A binder at this site has to satisfy two kinds of chemistry at once: the backbone of a strand, which needs hydrogen-bond partners, and a neighbouring surface where a tryptophan and aliphatic side chains lie among charged lysines. The target is D-aminoacyl-tRNA deacylase from Tubulinosematidae, and the binder is a 78-residue miniprotein. All structures and binding changes here come from a computational model, and none is measured.

Target sequence: MKLTIQKVKFAEVKRNEELISKSKMGYLILVCFKRNEDIDLTKVCIKVLNLKLFENWKKNIKEVDGDIMILSQFTLYGKIKGTKPSFHESEEYEIAKNKFYELINIFKNIYSKEKVFSGVFGEYLEINTCLTGPCTINLEFN

Starting binder: GREKISLTLDPLSSKMSEKELEEEVEAMYEALMELYKDDPEAREQLEEQERFNLEEAKKAVREGSDSVVVNVSVEVEN

The binder's first strand pairs with the target strand that runs from Cys135 to Asn142, while its first helix lies across target Lys47, Asn50, Leu51, Lys52 and Trp57. Each mutant is made from the parent sequence, meaning the best design so far, and replaces it only if predicted to bind better. Mutations always refer to the binder.

What are Glu24 to Gln and Ala31 to Ser likely to do to binding? Likely nothing, so the parent sequence stays. In the helix, Gln24 gives up the hydrogen bond that Glu24 makes to target Trp57. Ser31 still rests against that ring and adds a hydrogen bond to the backbone of target Lys52. The loss and the gain may cancel.

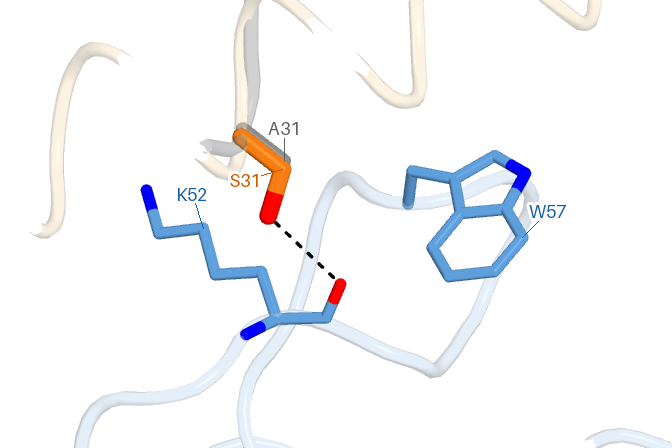
Ala31 to Ser beside target Lys52 and Trp57, with the old side chain gray, the new one orange and target residues blue. Throughout, dashed lines are the polar contacts of just the one model drawn; some don't hold up in repeat predictions, and the text doesn't count them.

Briefly, how do Lys4 to Leu and Leu35 to Asp affect binding? They are predicted to impair it severely. In the parent sequence, Lys4 pairs through its backbone with target Glu140, and Leu35 sits against target Lys47, Asn50 and Leu51. The mutant cannot be placed reliably. Partly burying a carboxylate at 35 could be costly, though either mutation may contribute.

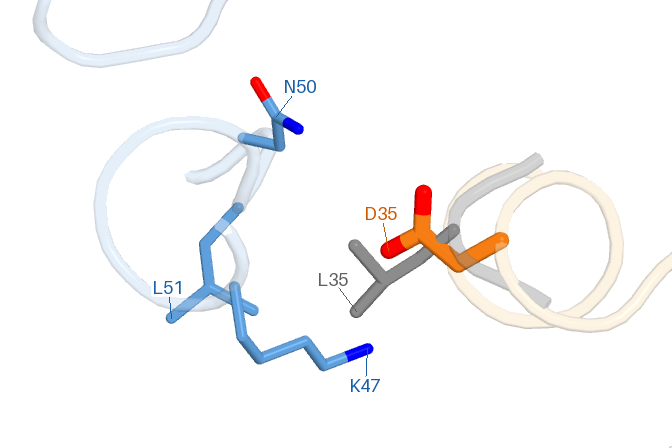
Leu35 to Asp, with target Lys47, Asn50 and Leu51.

What is the verdict on Ala27 to Val with Met28 to Leu? Detrimental, by prediction. Both original helix residues touch target Trp57, and the mutant's binding arrangement is uncertain. Branched side chains may fit poorly around the indole ring, and valine is also less comfortable in a helix than alanine.

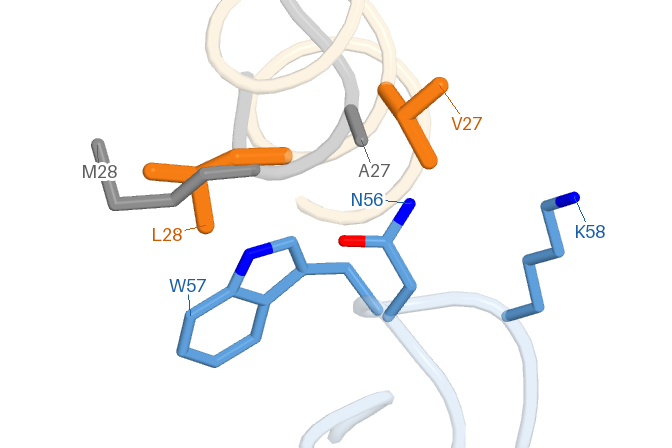
Ala27 to Val and Met28 to Leu, with target Asn56, Trp57 and Lys58.

Which binds more strongly, the parent sequence or a mutant with Lys4 to Met and Met28 to Glu? The parent sequence, by a wide predicted margin. No dependable complex emerges for the mutant. Methionine could in principle keep the backbone bond from position 4 to target Glu140, so the new charge beside target Trp57 is a plausible cause, but it is not tested alone.

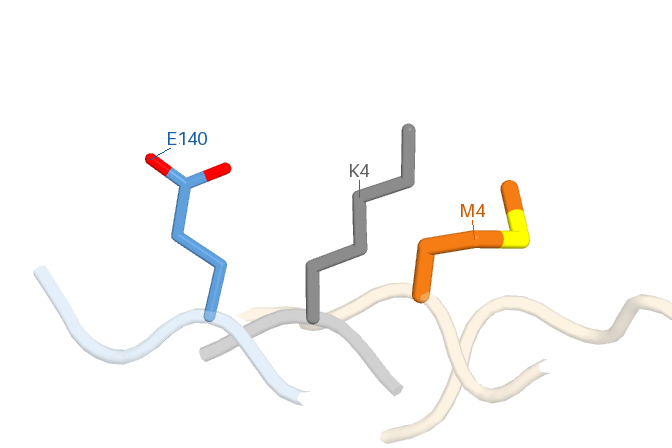
Lys4 to Met, with target Glu140.

If only mutants that improve binding are worth keeping, does Glu24 to Arg qualify? It doesn't; predicted binding goes down. The hydrogen bond to target Trp57 disappears, and arginine only grazes that residue and target Asn56. Binder Leu7 also loses its contact with the ring. Glutamate can accept a hydrogen bond from the indole NH, which arginine's side chain cannot, and this may help hold the ring in place.

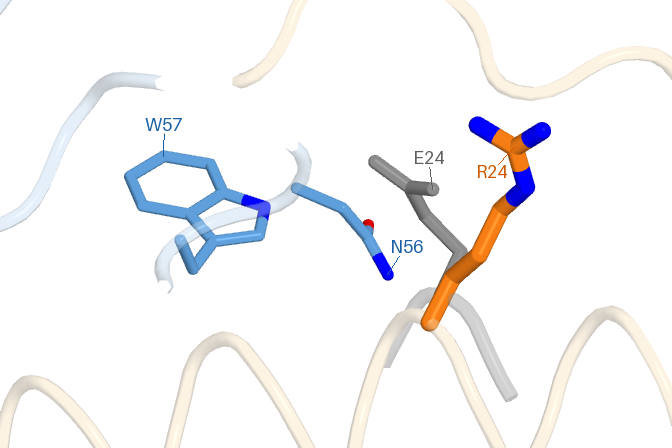
Glu24 to Arg, with target Asn56 and Trp57.

What are Leu7 to Phe and Met28 to Tyr likely to do to binding? Likely diminish it greatly. Leu7 reaches from the strand to target Trp57 and Ile137, while Met28 meets the same tryptophan from the helix. Two added aromatic rings may overcrowd this space, although there is no trustworthy mutant structure to confirm it.

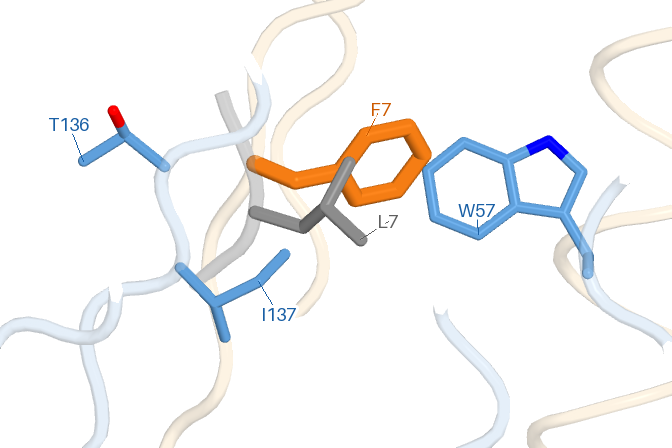
Leu7 to Phe, with target Trp57, Thr136 and Ile137.

In short, what do Glu3 to Arg and Thr8 to Asp mean for binding? A large predicted loss. Glu3 lies against target Phe141 and forms a salt bridge with target Lys47, and Thr8 pairs with the backbone of target Thr136. The mutant's contacts are unresolved, but arginine would bring like charges together, and aspartate is a poorer strand former than threonine.

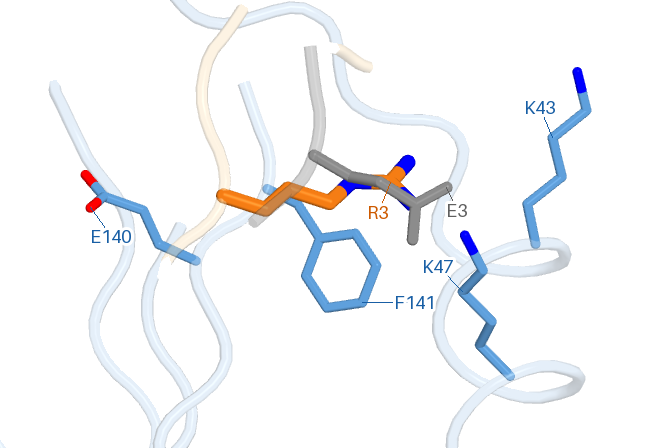
Glu3 to Arg, with target Lys43, Lys47, Glu140 and Phe141.

How should we judge Leu7 to Ile with Asp10 to Leu? Neutral in the model, so neither is kept. Ile7 retains target Ile137 but loses Trp57, and Leu10, in the loop after the strand, touches target Pro134 as aspartate does. Either both changes are tolerated or their effects offset each other.

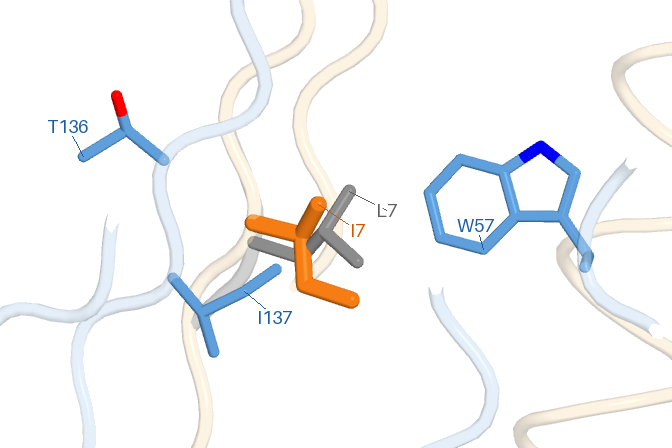
Leu7 to Ile, with target Trp57, Thr136 and Ile137.

Rank Ile5 to Leu with Ala27 to Gly against the parent sequence: which binds more strongly? The mutant is predicted to be stronger, and both mutations carry forward. Leu5 keeps the same nonpolar partners, target Ile137 and Leu139. Gly27 has little contact with target Trp57, and binder Thr8 loses its backbone bond to target Thr136. These contacts do not explain the gain, and neither mutation can be credited alone.

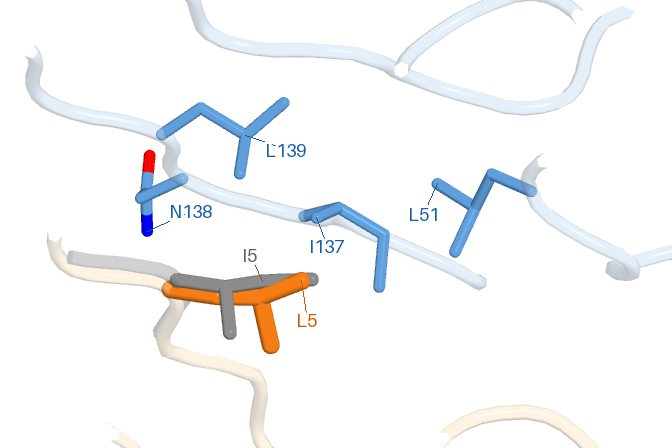
Ile5 to Leu, with target Leu51, Ile137, Asn138 and Leu139.

Does Glu24 to Gly with Leu35 to Met earn a place on a budget reserved for better binders? It doesn't; computed binding falls steeply. Glycine removes the side chain that hydrogen-bonds to target Trp57 and may loosen a helix that already contains Gly27. Methionine is nonpolar but may not reproduce leucine's fit against target Lys47, Asn50 and Leu51. With the mutant's placement uncertain, both ideas remain conjecture.

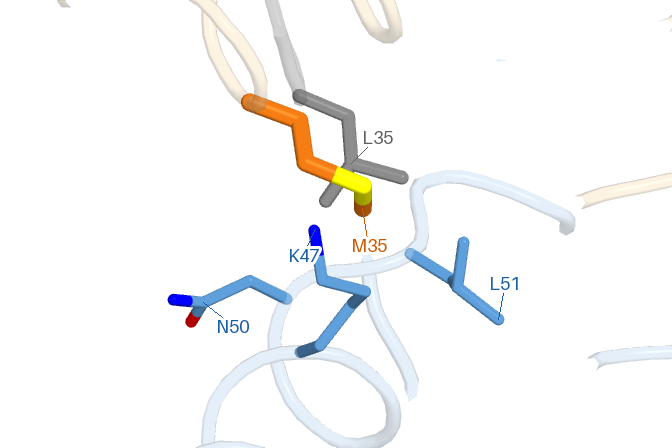
Leu35 to Met, with target Lys47, Asn50 and Leu51.

What should we expect from Leu5 to Phe and Leu35 to Arg? Much weaker binding, according to the model, which settles on no convincing complex. Phenylalanine may be too bulky for the spot that Leu5 fills against target Ile137 and Leu139. Arginine at 35 would replace a nonpolar contact with a positive charge near target Lys47.

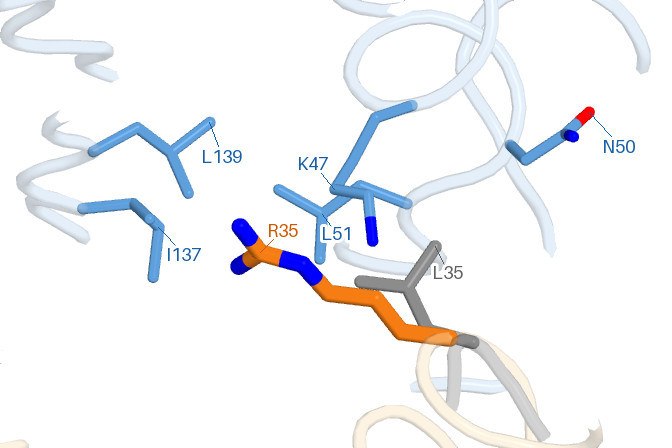
Leu35 to Arg, laid onto the earlier design's pose, with target Lys47, Asn50, Leu51, Ile137 and Leu139.

Briefly, how does binding respond to Gly27 to Ile and Leu35 to Val? It is predicted to suffer badly. Isoleucine puts bulk where glycine only brushes target Trp57, and valine shortens the reach toward target Lys47, Asn50 and Leu51. Both also branch at the beta carbon, which helices tend to disfavor. Any of these could matter, as the mutant's geometry is unknown.

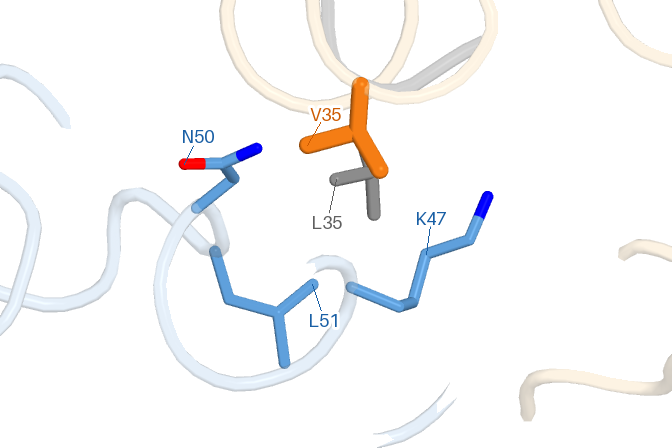
Leu35 to Val, with target Lys47, Asn50 and Leu51.

And the verdict on Met28 to Ala? Beneficial in the prediction, and it joins the parent sequence. Alanine still contacts target Trp57, so methionine's length is not needed to reach the ring. A small, helix-favoring side chain may let the indole settle more comfortably. That would fit the losses with Leu, Glu and Tyr here, though each of those comes with a second mutation.

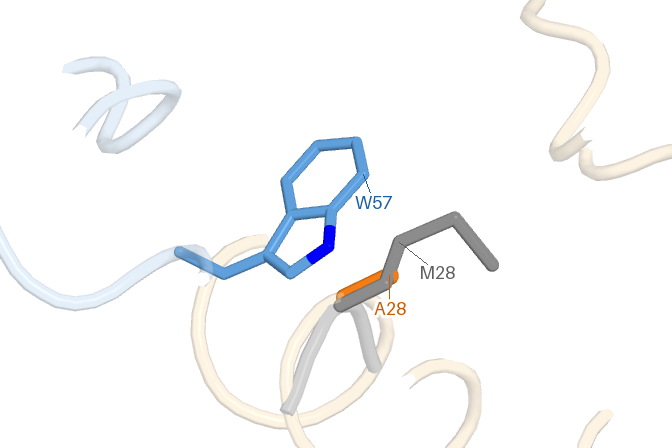
Met28 to Ala, with target Trp57.

Between the parent sequence and a mutant with Glu3 to Gln and Leu5 to Gln, which holds the target more tightly? The parent sequence is predicted to, by far. The mutant gives no reliable structure to inspect. A neutral Gln3 cannot form the salt bridge with target Lys47, and Gln5 would set a polar amide against target Ile137 and Leu139, so the strand may lose two supports at once.

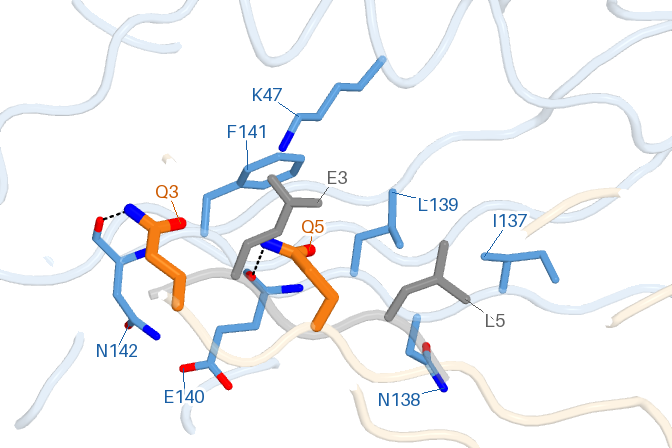
Glu3 to Gln and Leu5 to Gln, with target Lys47 and Ile137 through Asn142.

With improved binding as the requirement, does Leu9 to His qualify? No; modelled binding goes down. At the end of the strand, His9 stays against target Trp57 and adds a hydrogen bond to the backbone of target Pro134. Binder Thr8 regains its bond to target Thr136, and binder Glu34 gains contact with target Lys52. The added contacts do not account for the loss; perhaps stripping water from histidine costs more than they repay.

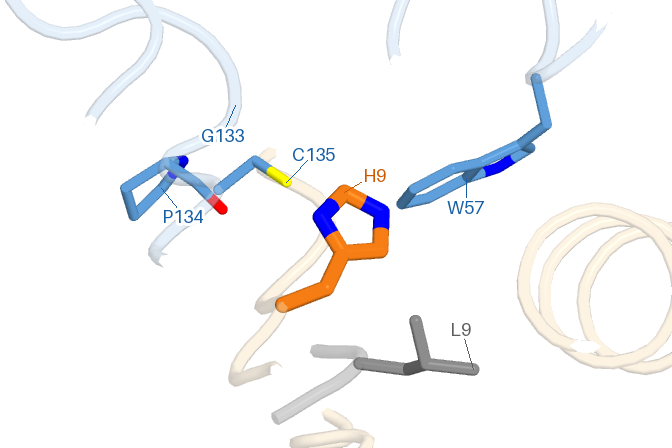
Leu9 to His, with target Trp57, Gly133, Pro134 and Cys135.

What is Tyr36 to Asp likely to do to binding? Likely diminish it sharply. This helix tyrosine only skims target Lys47 and Leu139, which hardly explains so large an effect, and the mutant cannot be positioned with confidence. The ring may support the binder's own fold or shelter nearby nonpolar contacts, jobs that a short, charged side chain would do poorly.

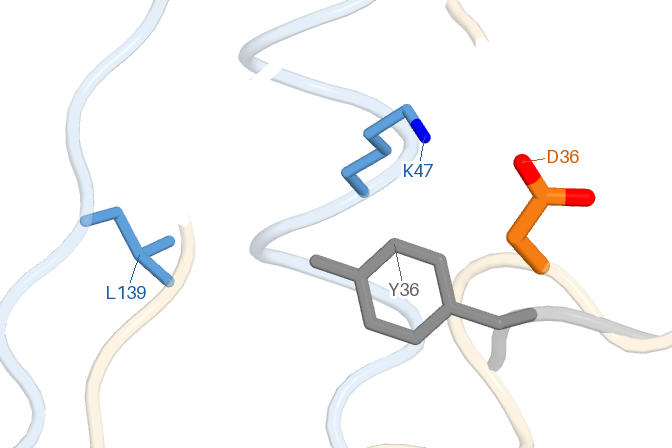
Tyr36 to Asp, with target Lys47 and Leu139.

In brief, what do Ser6 to Val and Ala31 to Ser do for binding? They are predicted to improve it, and both are kept. Val6 preserves the backbone bond to target Asn138, while Ser31 adds a hydrogen bond to the backbone of target Lys52. Binder Leu7 now also touches target Cys135, and binder Thr8 and Asp10 gain backbone bonds to target Thr136 and Pro134. Valine may steady the strand as serine anchors the helix. Neither is tested alone, and Ser31 brings no net gain in its earlier pairing with Gln24.

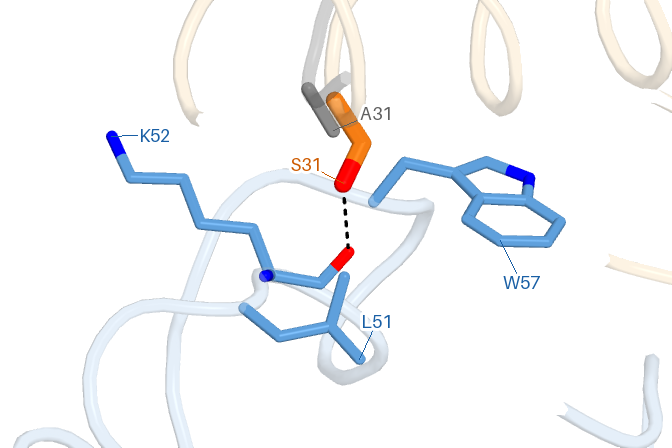
Ala31 to Ser, with target Leu51, Lys52 and Trp57.

The best design overall combines Ile5 to Leu, Ser6 to Val, Ala27 to Gly, Met28 to Ala and Ala31 to Ser. It is predicted to bind far better than the starting binder, and its interface is modelled with confidence.

Final binder: GREKLVLTLDPLSSKMSEKELEEEVEGAYESLMELYKDDPEAREQLEEQERFNLEEAKKAVREGSDSVVVNVSVEVEN

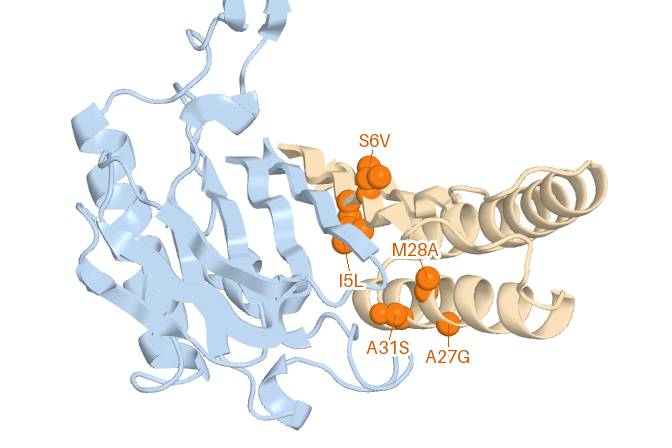
The whole final complex, with the target pale blue, the binder pale orange and the side chains that differ from the start as orange spheres.

The predictions favor a binder whose backbone pairs with the target through positions 2, 4, 6, 8 and 10, with strand-friendly Val6 and Thr8 in that run. Between these, aliphatic side chains at 5, 7 and 9 cover target Ile137, Leu139 and Trp57, and an acidic residue at 3 meets target Lys47. On the helix, they favor surrounding target Trp57 with a hydrogen-bond acceptor, Glu24, and small residues at 27, 28 and 31, where serine can also reach the backbone of target Lys52. Binder Leu35 and Tyr36 are best retained near target Lys47.

Single mutations support alanine at 28 and argue against arginine at 24, histidine at 9 and aspartate at 36. Paired mutations suggest, less directly, avoiding bulk at 27 and 28, aromatic rings at 5 and 7, a polar residue at 5, loss of the negative charge at 3 and replacement of Leu35. Close nonpolar fit appears to matter more to predicted binding than simply adding contacts.